Side-chain and backbone contacts of a nanobody on a bacterial acyltransferase

The nanobody covers a mostly strand-built face of a bacterial acyltransferase, where exposed aromatic and aliphatic side chains sit beside a few polar and charged ones. The target sequence may be one domain of a larger protein. All structures and binding outcomes reported here were computed; none was measured.

Target, acyltransferase: MQTPQSEILPYQISFPGLPLAVYRELAAHLRQVEGVEPYLIPQQSREFDYNQSQIEGLWIQFGENADSTCRQRVDQILAYYRNRYCSG

Starting nanobody: QVQLVESGGGLVQAGGSLRLSCAASGSSLTFFFGGWYRQAPGKQRELVATISSSGSTNYADSVKGRFTISRDNAKNTVYLQMNSLKPEDTAVYYCRHILREGYILDRYWGQGTQVTVSS

Here is the predicted structure of the unmutated complex.
């Protein structure tokens, strides 16, 4: 008997300085995982800073069809982008 | 252009009730997330209550059982019913709306409304 556990809460992540194009690519990748709903969060600060990304981060939300492996798959995708585009 | 219009604050005696309202006007964007935050003098702004587009709610421990967040889908309005008010609830209360435009979330804050609870 399967025990459904779908209390995966939405959360927000940020990769400071990551360009808009890469955020769009990341969101598209995350969206391919069944049950995962990423949303782009635009920057709200309007201070002039030509190094500032247009995107503050992602809101990651899980739909009704998310299963227990969705968070792990999301974490794997995020780790790939962190390692490829972020120093650390 | 979206404006958040807050109302319902004021002065009330301990044990009393207030209902805060926060209407999002000037937008056809889809409701995504709503919430109430508060800030007392000398303190950091803290979360009070949130409500998602699915209707799921969350509350700070200090207000559970006393405060209820709700939403009127037709009016794009989020409410905070505050019962059994205590002097420590005195703060400026800020509403937050997050509206969705496709895959993009637009975040808005209200200007704040004062709630003062006297003994």

Residues are numbered sequentially along each chain. On the target, the covered surface included strand residues Gln12, Tyr39, Leu40, Ile41, Pro42, Glu56, Trp59 and Gln61, with Arg31 on a helix and Gln44 in a loop. In the starting binder, Phe32 and Phe33 of CDR1 lay against target Trp59, and Phe32 also reached Tyr39 and Gln61. CDR3 supplied the rest: Arg100 and Leu105 on Tyr39, Tyr103 on Arg31, Ile104 on Pro42, and Arg107 in a salt bridge with Glu56. Backbone hydrogen bonds joined binder residues 103 and 105 to target Leu40. This design was the first parent.

1. Binding to the target was assessed for the Asp106→Tyr variant, which was predicted to bind more strongly than the parent. Asp106, in CDR3, had made only marginal contact with target Pro42; Tyr106 lay against both Pro42 and Gln44. Nearby, binder Ile98 gained contact with Trp59, while the Arg107 side chain exchanged a hydrogen bond to the Pro42 backbone for one to Gln12. A large aromatic side chain probably suited the proline surface better than a small charged one. The variant became the parent.

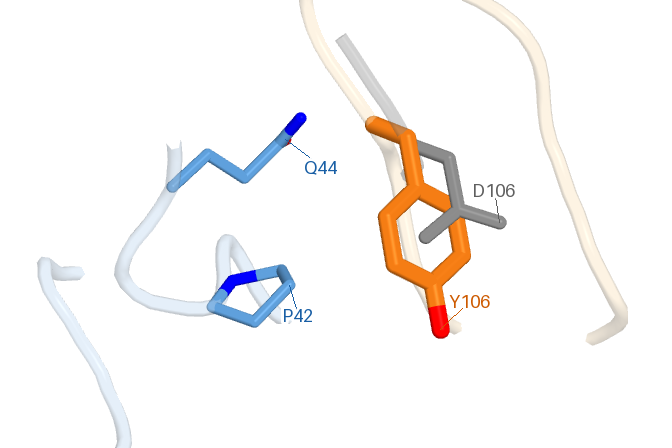
Close-up of Asp106→Tyr, with the old side chain in gray, the new one in orange and target residues Pro42 and Gln44 in blue. These views use one predicted model apiece and draw its polar contacts as dashes; the discussion ignores those that don't recur across predictions.

2. Logged mutations: Phe33→Tyr/Tyr103→Arg. Predicted affinity for the target: maintained. In CDR1, Tyr33 rested on target Trp59, where Phe33 had lost steady contact in the parent. In CDR3, Arg103 kept both the packing on target Arg31 and the backbone hydrogen bond to Leu40, but placed two positive charges close together. That repulsion may have offset any gain at position 33. The parent was retained.

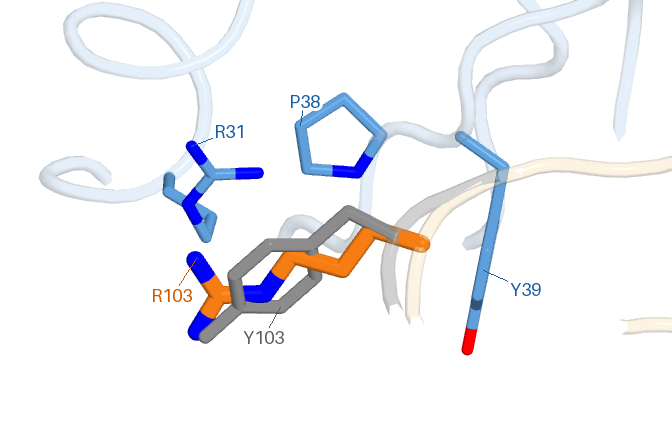
Close-up of Tyr103→Arg, with target residues Arg31, Pro38 and Tyr39.

3. Introducing Gly102→Pro/Ile104→Leu into the binder was predicted to lower its affinity for the target. Both residues are in CDR3. Gly102 had only grazed target Tyr39, and Pro102 made no steady contact. Leu104 moved from Pro42 to Leu40, and binder Ile98 lost its contact with Trp59. Proline's rigidity may have disturbed the loop, but the pair did not show which mutation was responsible. The parent stayed in place.

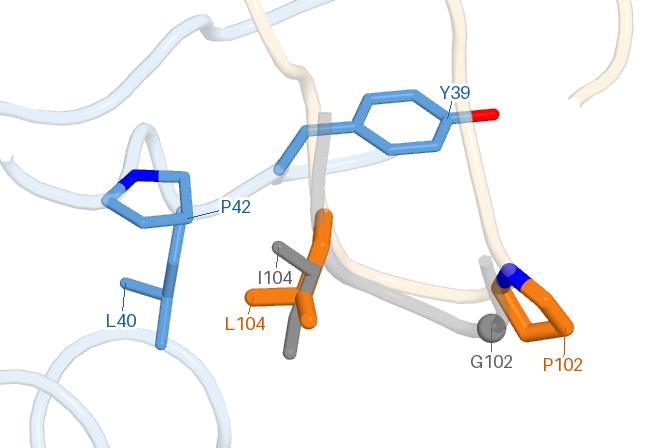
Close-up of Ile104→Leu and Gly102→Pro, with target residues Tyr39, Leu40 and Pro42.

4. Under Tyr106→Asn/Arg107→Ser, the interface with the target was expected to become weaker. Asn106 made only slight contact with target Pro42 and lost Gln44. Ser107 kept its backbone hydrogen bond to Gln44 but gave up the arginine's salt bridge with Glu56, its side-chain hydrogen bond to Gln12 and its packing on Ile41. Binder Ile104 gained contact with Leu40. The loss of aromatic surface and of charge pairing could each have contributed. The variant was not carried forward.

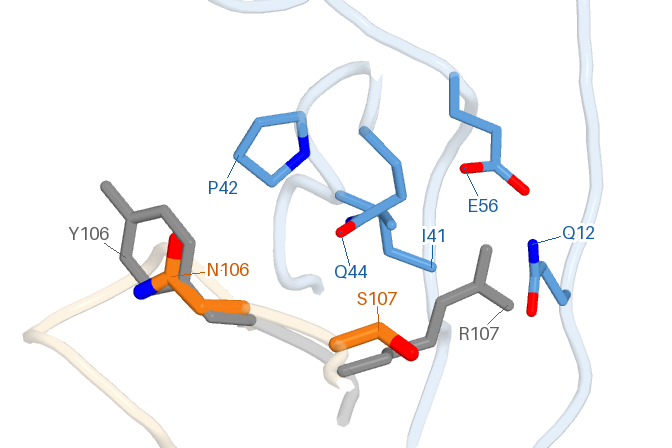
Close-up of Arg107→Ser and Tyr106→Asn, with target residues Gln12, Ile41, Pro42, Gln44 and Glu56.

5. Binding to the target was assessed for the Tyr108→Asn variant, which was predicted to bind less strongly than the parent. Tyr108, near the end of CDR3, had made only a marginal contact with target Gln44, and Asn108 made none. Binder Tyr106 also lost its packing on Gln44. The smaller asparagine may have left that part of the loop less well supported. The parent was unchanged.

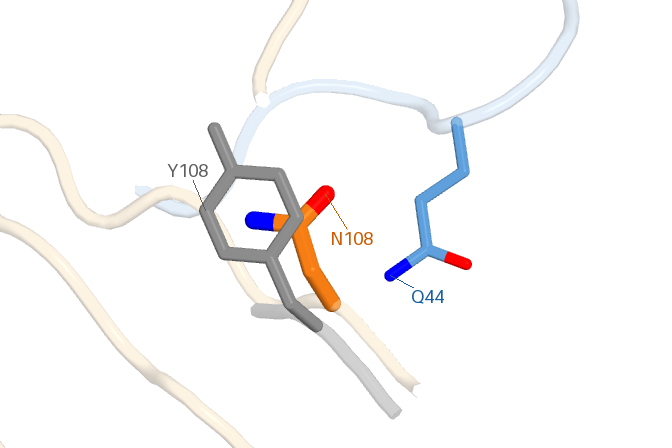
Close-up of Tyr108→Asn, with target residue Gln44.

6. Logged mutation: Phe32→Arg. Predicted affinity for the target: much worsened. In the parent, this CDR1 phenylalanine packed against target Tyr39, Trp59 and Gln61. The model did not place the arginine variant reliably, so its contacts could not be read. A charged side chain was probably a poor substitute for an aromatic one facing tyrosine and tryptophan. The parent was kept.

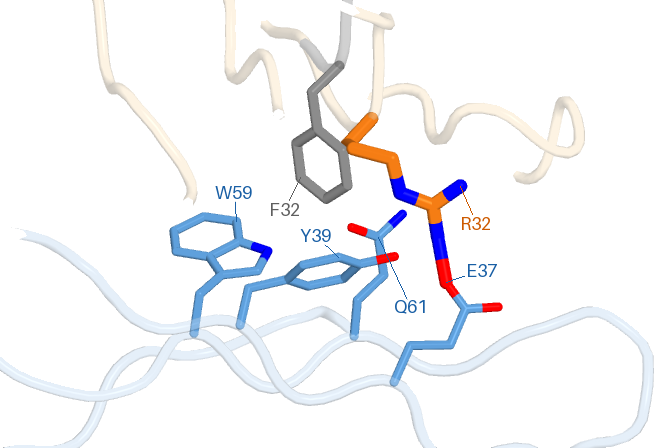
Close-up of Phe32→Arg, with target residues Glu37, Tyr39, Trp59 and Gln61.

7. Introducing Phe32→Trp/Arg96→Gly into the binder was predicted to lower its affinity for the target. Trp32 still packed on target Tyr39 but lost Trp59 and Gln61. Position 96, in CDR3, had no steady target contact before or after, while binder Arg107 lost its packing on Ile41. The larger indole may have fitted less well than phenylalanine, although the glycine mutation could also have contributed. The next variant was built on the same parent.

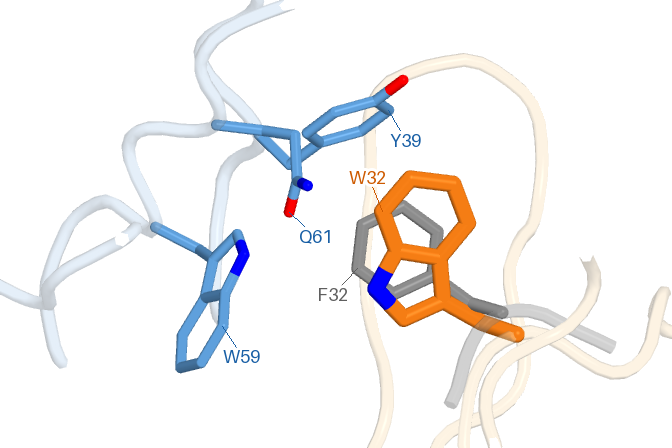
Close-up of Phe32→Trp, with target residues Tyr39, Trp59 and Gln61.

8. Under Ile98→Leu/Arg107→Ser, the interface with the target was expected to become stronger. Leu98, in CDR3, stayed on target Trp59. Ser107 kept the backbone hydrogen bond to Gln44 but lost the salt bridge with Glu56, the side-chain hydrogen bond to Gln12 and the packing on Ile41. Binder Arg96 gained a hydrogen bond to Gln12, which may have made up part of that loss. The contacts did not reveal which mutation drove the gain. This variant became the parent.

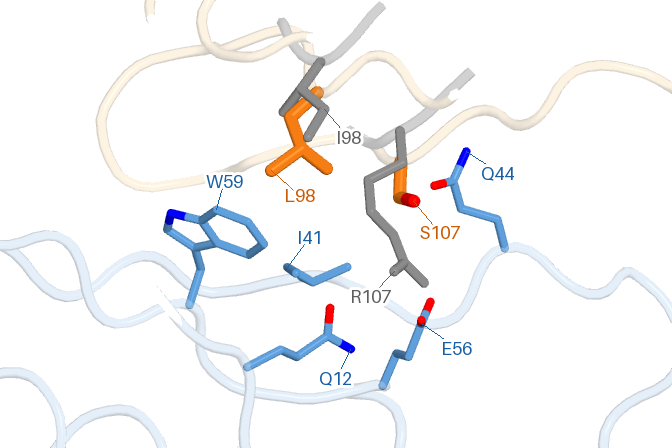
Close-up of Arg107→Ser and Ile98→Leu, with target residues Gln12, Ile41, Gln44, Glu56 and Trp59.

9. Binding to the target was assessed for the Leu105→Phe/Tyr108→Asp variant, which was predicted to bind far less strongly than the parent. Leu105, in CDR3, had packed on target Tyr39 and Trp59 and shared a backbone hydrogen bond with Leu40; Tyr108 had only brushed Gln44. No dependable placement emerged for the variant, so neither new side chain's contacts could be described, nor the two effects separated. The parent was retained.

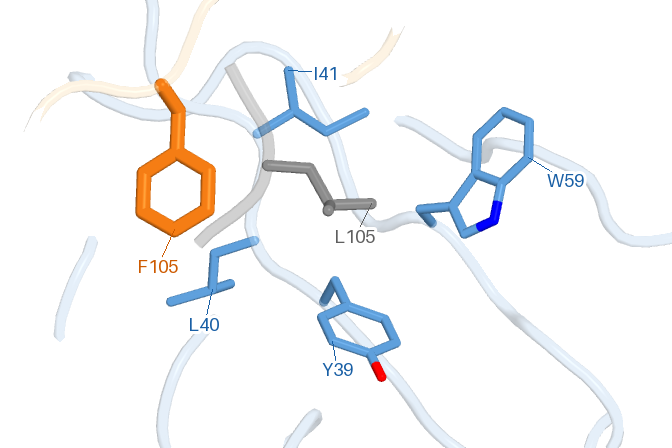
Close-up of Leu105→Phe, laid onto the earlier design's pose, with target residues Tyr39, Leu40, Ile41 and Trp59.

10. Logged mutation: Ser52→Thr. Predicted affinity for the target: maintained. This CDR2 position had no steady target contact with either side chain. Adding one methyl group away from the interface would be expected to matter little. The parent remained as it was.

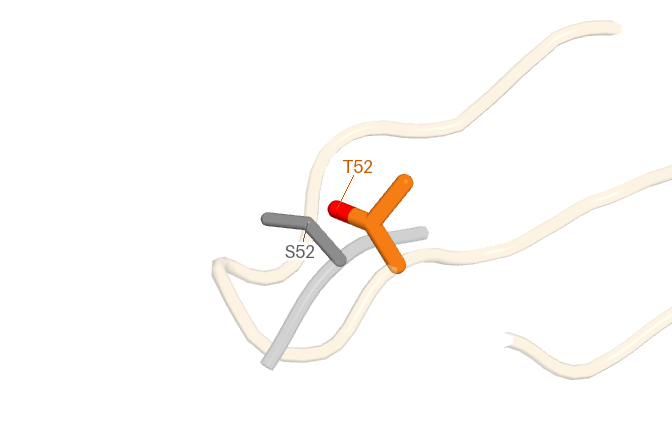
Close-up of Ser52→Thr, with no target residue close enough to be drawn.

11. Introducing Tyr103→Gly/Tyr106→Glu into the binder was predicted to lower its affinity for the target sharply. Gly103 kept the backbone hydrogen bond to target Leu40 but lost the packing on Arg31. Glu106 had only a faint contact with Pro42, where Tyr106 had packed. Binder Thr50 gained a contact with Pro10. The loss of two aromatic side chains probably outweighed that gain, though their shares could not be separated. The parent stood.

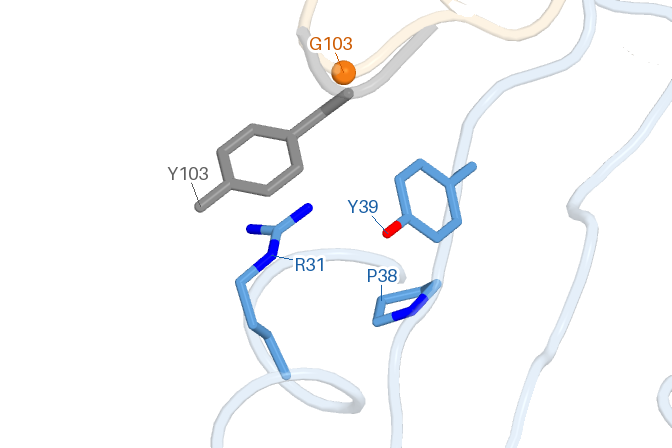
Close-up of Tyr103→Gly, with target residues Arg31, Pro38 and Tyr39.

12. Under Phe33→Met/Tyr106→Asn, the interface with the target was expected to become weaker. Met33 still lay against target Trp59. Asn106, however, only skimmed Pro42, and binder Ser107 lost its backbone hydrogen bond to Gln44. The small polar asparagine probably covered the proline poorly, but a contribution from Met33 could not be excluded. The variant was set aside.

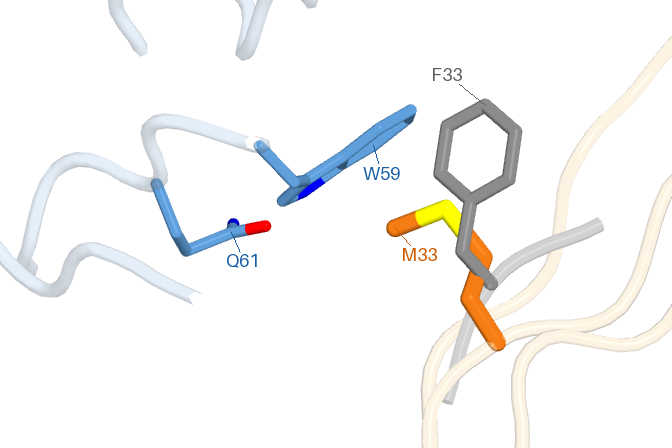
Close-up of Phe33→Met, with target residues Trp59 and Gln61.

13. Binding to the target was assessed for the Leu105→Phe variant, which was predicted to bind far less strongly than the parent. The leucine's contacts with target Tyr39 and Trp59 and its backbone hydrogen bond with Leu40 could not be compared with new ones, because the variant was not placed reliably. This mutation alone was therefore enough for a large predicted loss. The bulkier phenylalanine may not have fitted the leucine's site. The parent was retained.

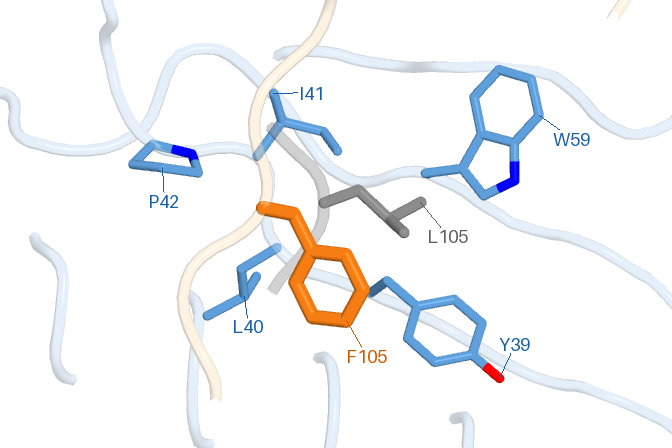
Close-up of Leu105→Phe, with target residues Tyr39, Leu40, Ile41, Pro42 and Trp59.

14. Logged mutation: Tyr103→Leu. Predicted affinity for the target: maintained. Leu103 kept the packing on target Arg31 and the backbone hydrogen bond with Leu40. An aromatic ring therefore seemed unnecessary here, perhaps because leucine could also cover the nonpolar part of the arginine side chain. The parent did not change.

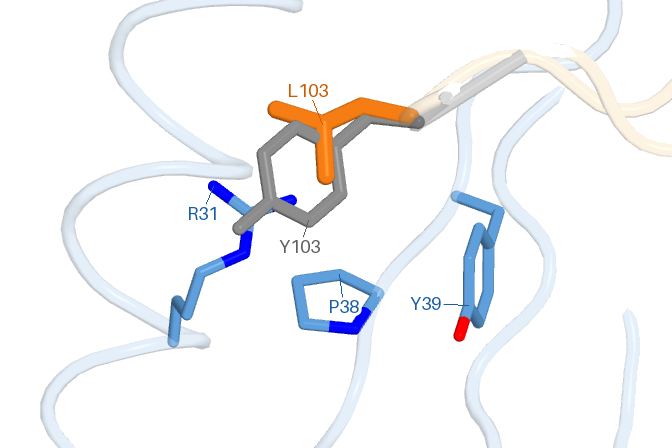
Close-up of Tyr103→Leu, with target residues Arg31, Pro38 and Tyr39.

15. Introducing Leu98→Met into the binder was predicted to lower its affinity for the target. Both side chains packed on target Trp59, so the listed contacts did not explain the loss. Methionine's greater flexibility may have made its packing less favorable. Leu98 stayed in the parent.

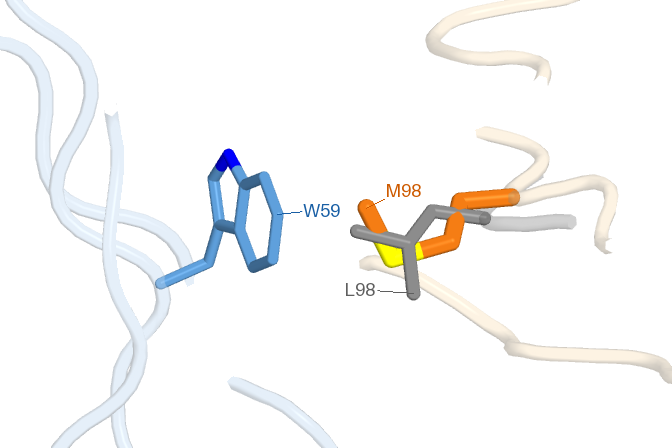
Close-up of Leu98→Met, with target residue Trp59.

16. Under Phe33→His/Tyr103→Arg, the interface with the target was expected to become stronger. His33 kept the contact with target Trp59. Arg103 kept its packing on Arg31 and its backbone hydrogen bond with Leu40, despite the nearby like charge. Histidine combines an aromatic ring with polarity, which may have suited the edge of this site, but the pair did not isolate its effect. The variant became the parent.

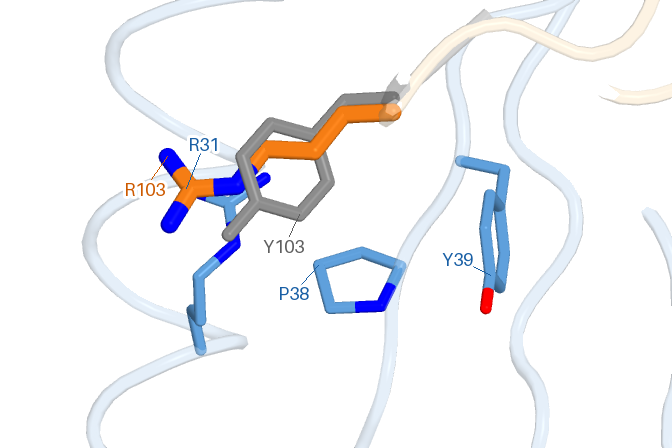
Close-up of Tyr103→Arg, with target residues Arg31, Pro38 and Tyr39.

17. Binding to the target was assessed for the Arg100→Tyr/Ser107→Arg variant, which was predicted to bind far less strongly than the parent. Tyr100 still packed on target Tyr39, and Arg107 formed a salt bridge with Glu56 and a hydrogen bond to Gln12. Elsewhere in the binder, however, Phe32 lost Gln61, His33 lost Trp59 and Arg96 lost its hydrogen bond to Gln12. Arg107 may have displaced Arg96 from the same polar site. The parent was kept.

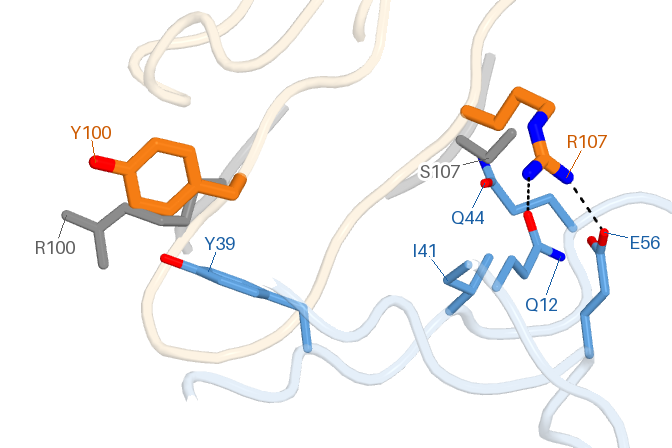
Close-up of Ser107→Arg and Arg100→Tyr, with target residues Gln12, Tyr39, Ile41, Gln44 and Glu56.

18. Logged mutation: Leu105→Ile. Predicted affinity for the target: much worsened. Ile105 kept the contacts with target Tyr39 and Trp59 and the backbone hydrogen bond with Leu40, and even gained Ile41. The contacts therefore did not account for the loss; the different branching of isoleucine may have fitted less well. Leu105 was retained.

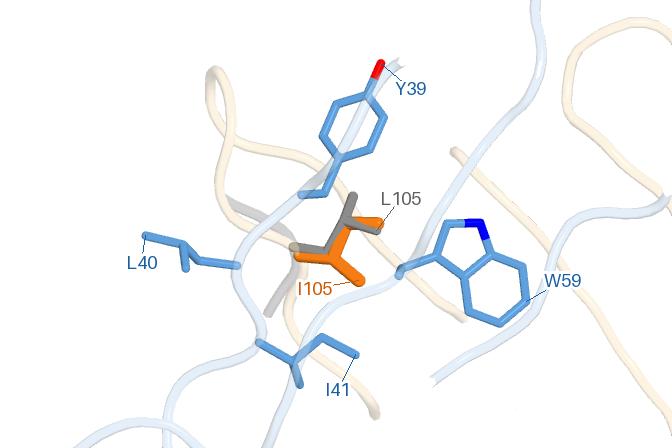
Close-up of Leu105→Ile, with target residues Tyr39, Leu40, Ile41 and Trp59.

19. Introducing Ser56→Gln/Tyr106→Val into the binder was predicted to lower its affinity for the target. In CDR2, Gln56 exchanged a marginal contact with target Glu7 for one with Leu9. In CDR3, Val106 lost the tyrosine's packing on Pro42. Valine's smaller surface was the likelier cause, though the pair left this unproven. The parent was not replaced.

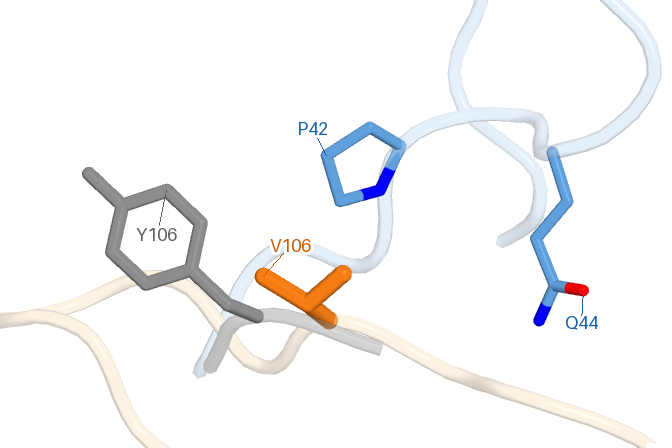
Close-up of Tyr106→Val, with target residues Pro42 and Gln44.

The best design overall was the Phe33→His/Tyr103→Arg variant, which also carried Asp106→Tyr, Ile98→Leu and Arg107→Ser. It was predicted to bind far more strongly than the starting nanobody. In its final model, Arg96 formed both a hydrogen bond to target Gln12 and a salt bridge with Glu56.

Final nanobody: QVQLVESGGGLVQAGGSLRLSCAASGSSLTFFHGGWYRQAPGKQRELVATISSSGSTNYADSVKGRFTISRDNAKNTVYLQMNSLKPEDTAVYYCRHLLREGRILYSYWGQGTQVTVSS

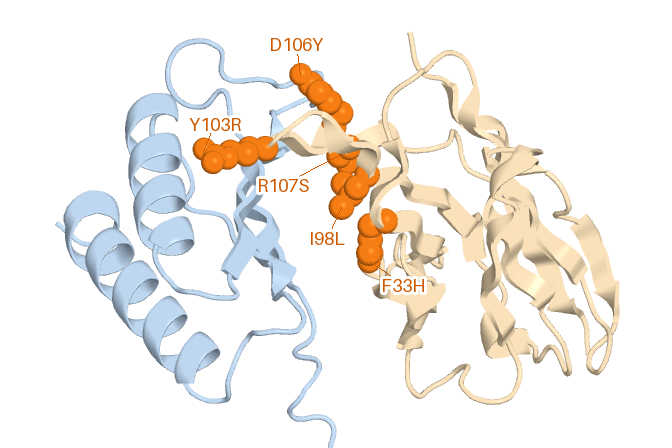
The whole final complex, with the target in pale blue, the binder in pale orange and the side chains that differ from the start as orange spheres.

What this target wants from a binder, according to the predictions, is a closely fitted nonpolar core with polar contacts at its edge. Position 105 was the most exacting: leucine was favored against Tyr39 and Trp59, and both phenylalanine and isoleucine brought large predicted losses. Phenylalanine was favored at 32, where arginine should be avoided; tryptophan also fared worse, though alongside another mutation. At 98, leucine was favored over methionine on Trp59.

Tyrosine at 106 was favored for covering Pro42. It outperformed aspartate on its own, while asparagine, glutamate and valine appeared only in weaker pairs. Tyr108 was also worth keeping over asparagine, despite its slight contact. Position 103 was tolerant, with leucine matching tyrosine and arginine appearing in pairs that held or gained affinity; glycine came only with a large paired loss. Histidine at 33 was promising but never tested alone.

Near Gln12 and Glu56, the best model used Arg96 with serine at 107. An arginine at 107 was not essential, and restoring it alongside Arg100→Tyr coincided with a large predicted loss. A new salt bridge should therefore not be sought at the expense of the surrounding packing.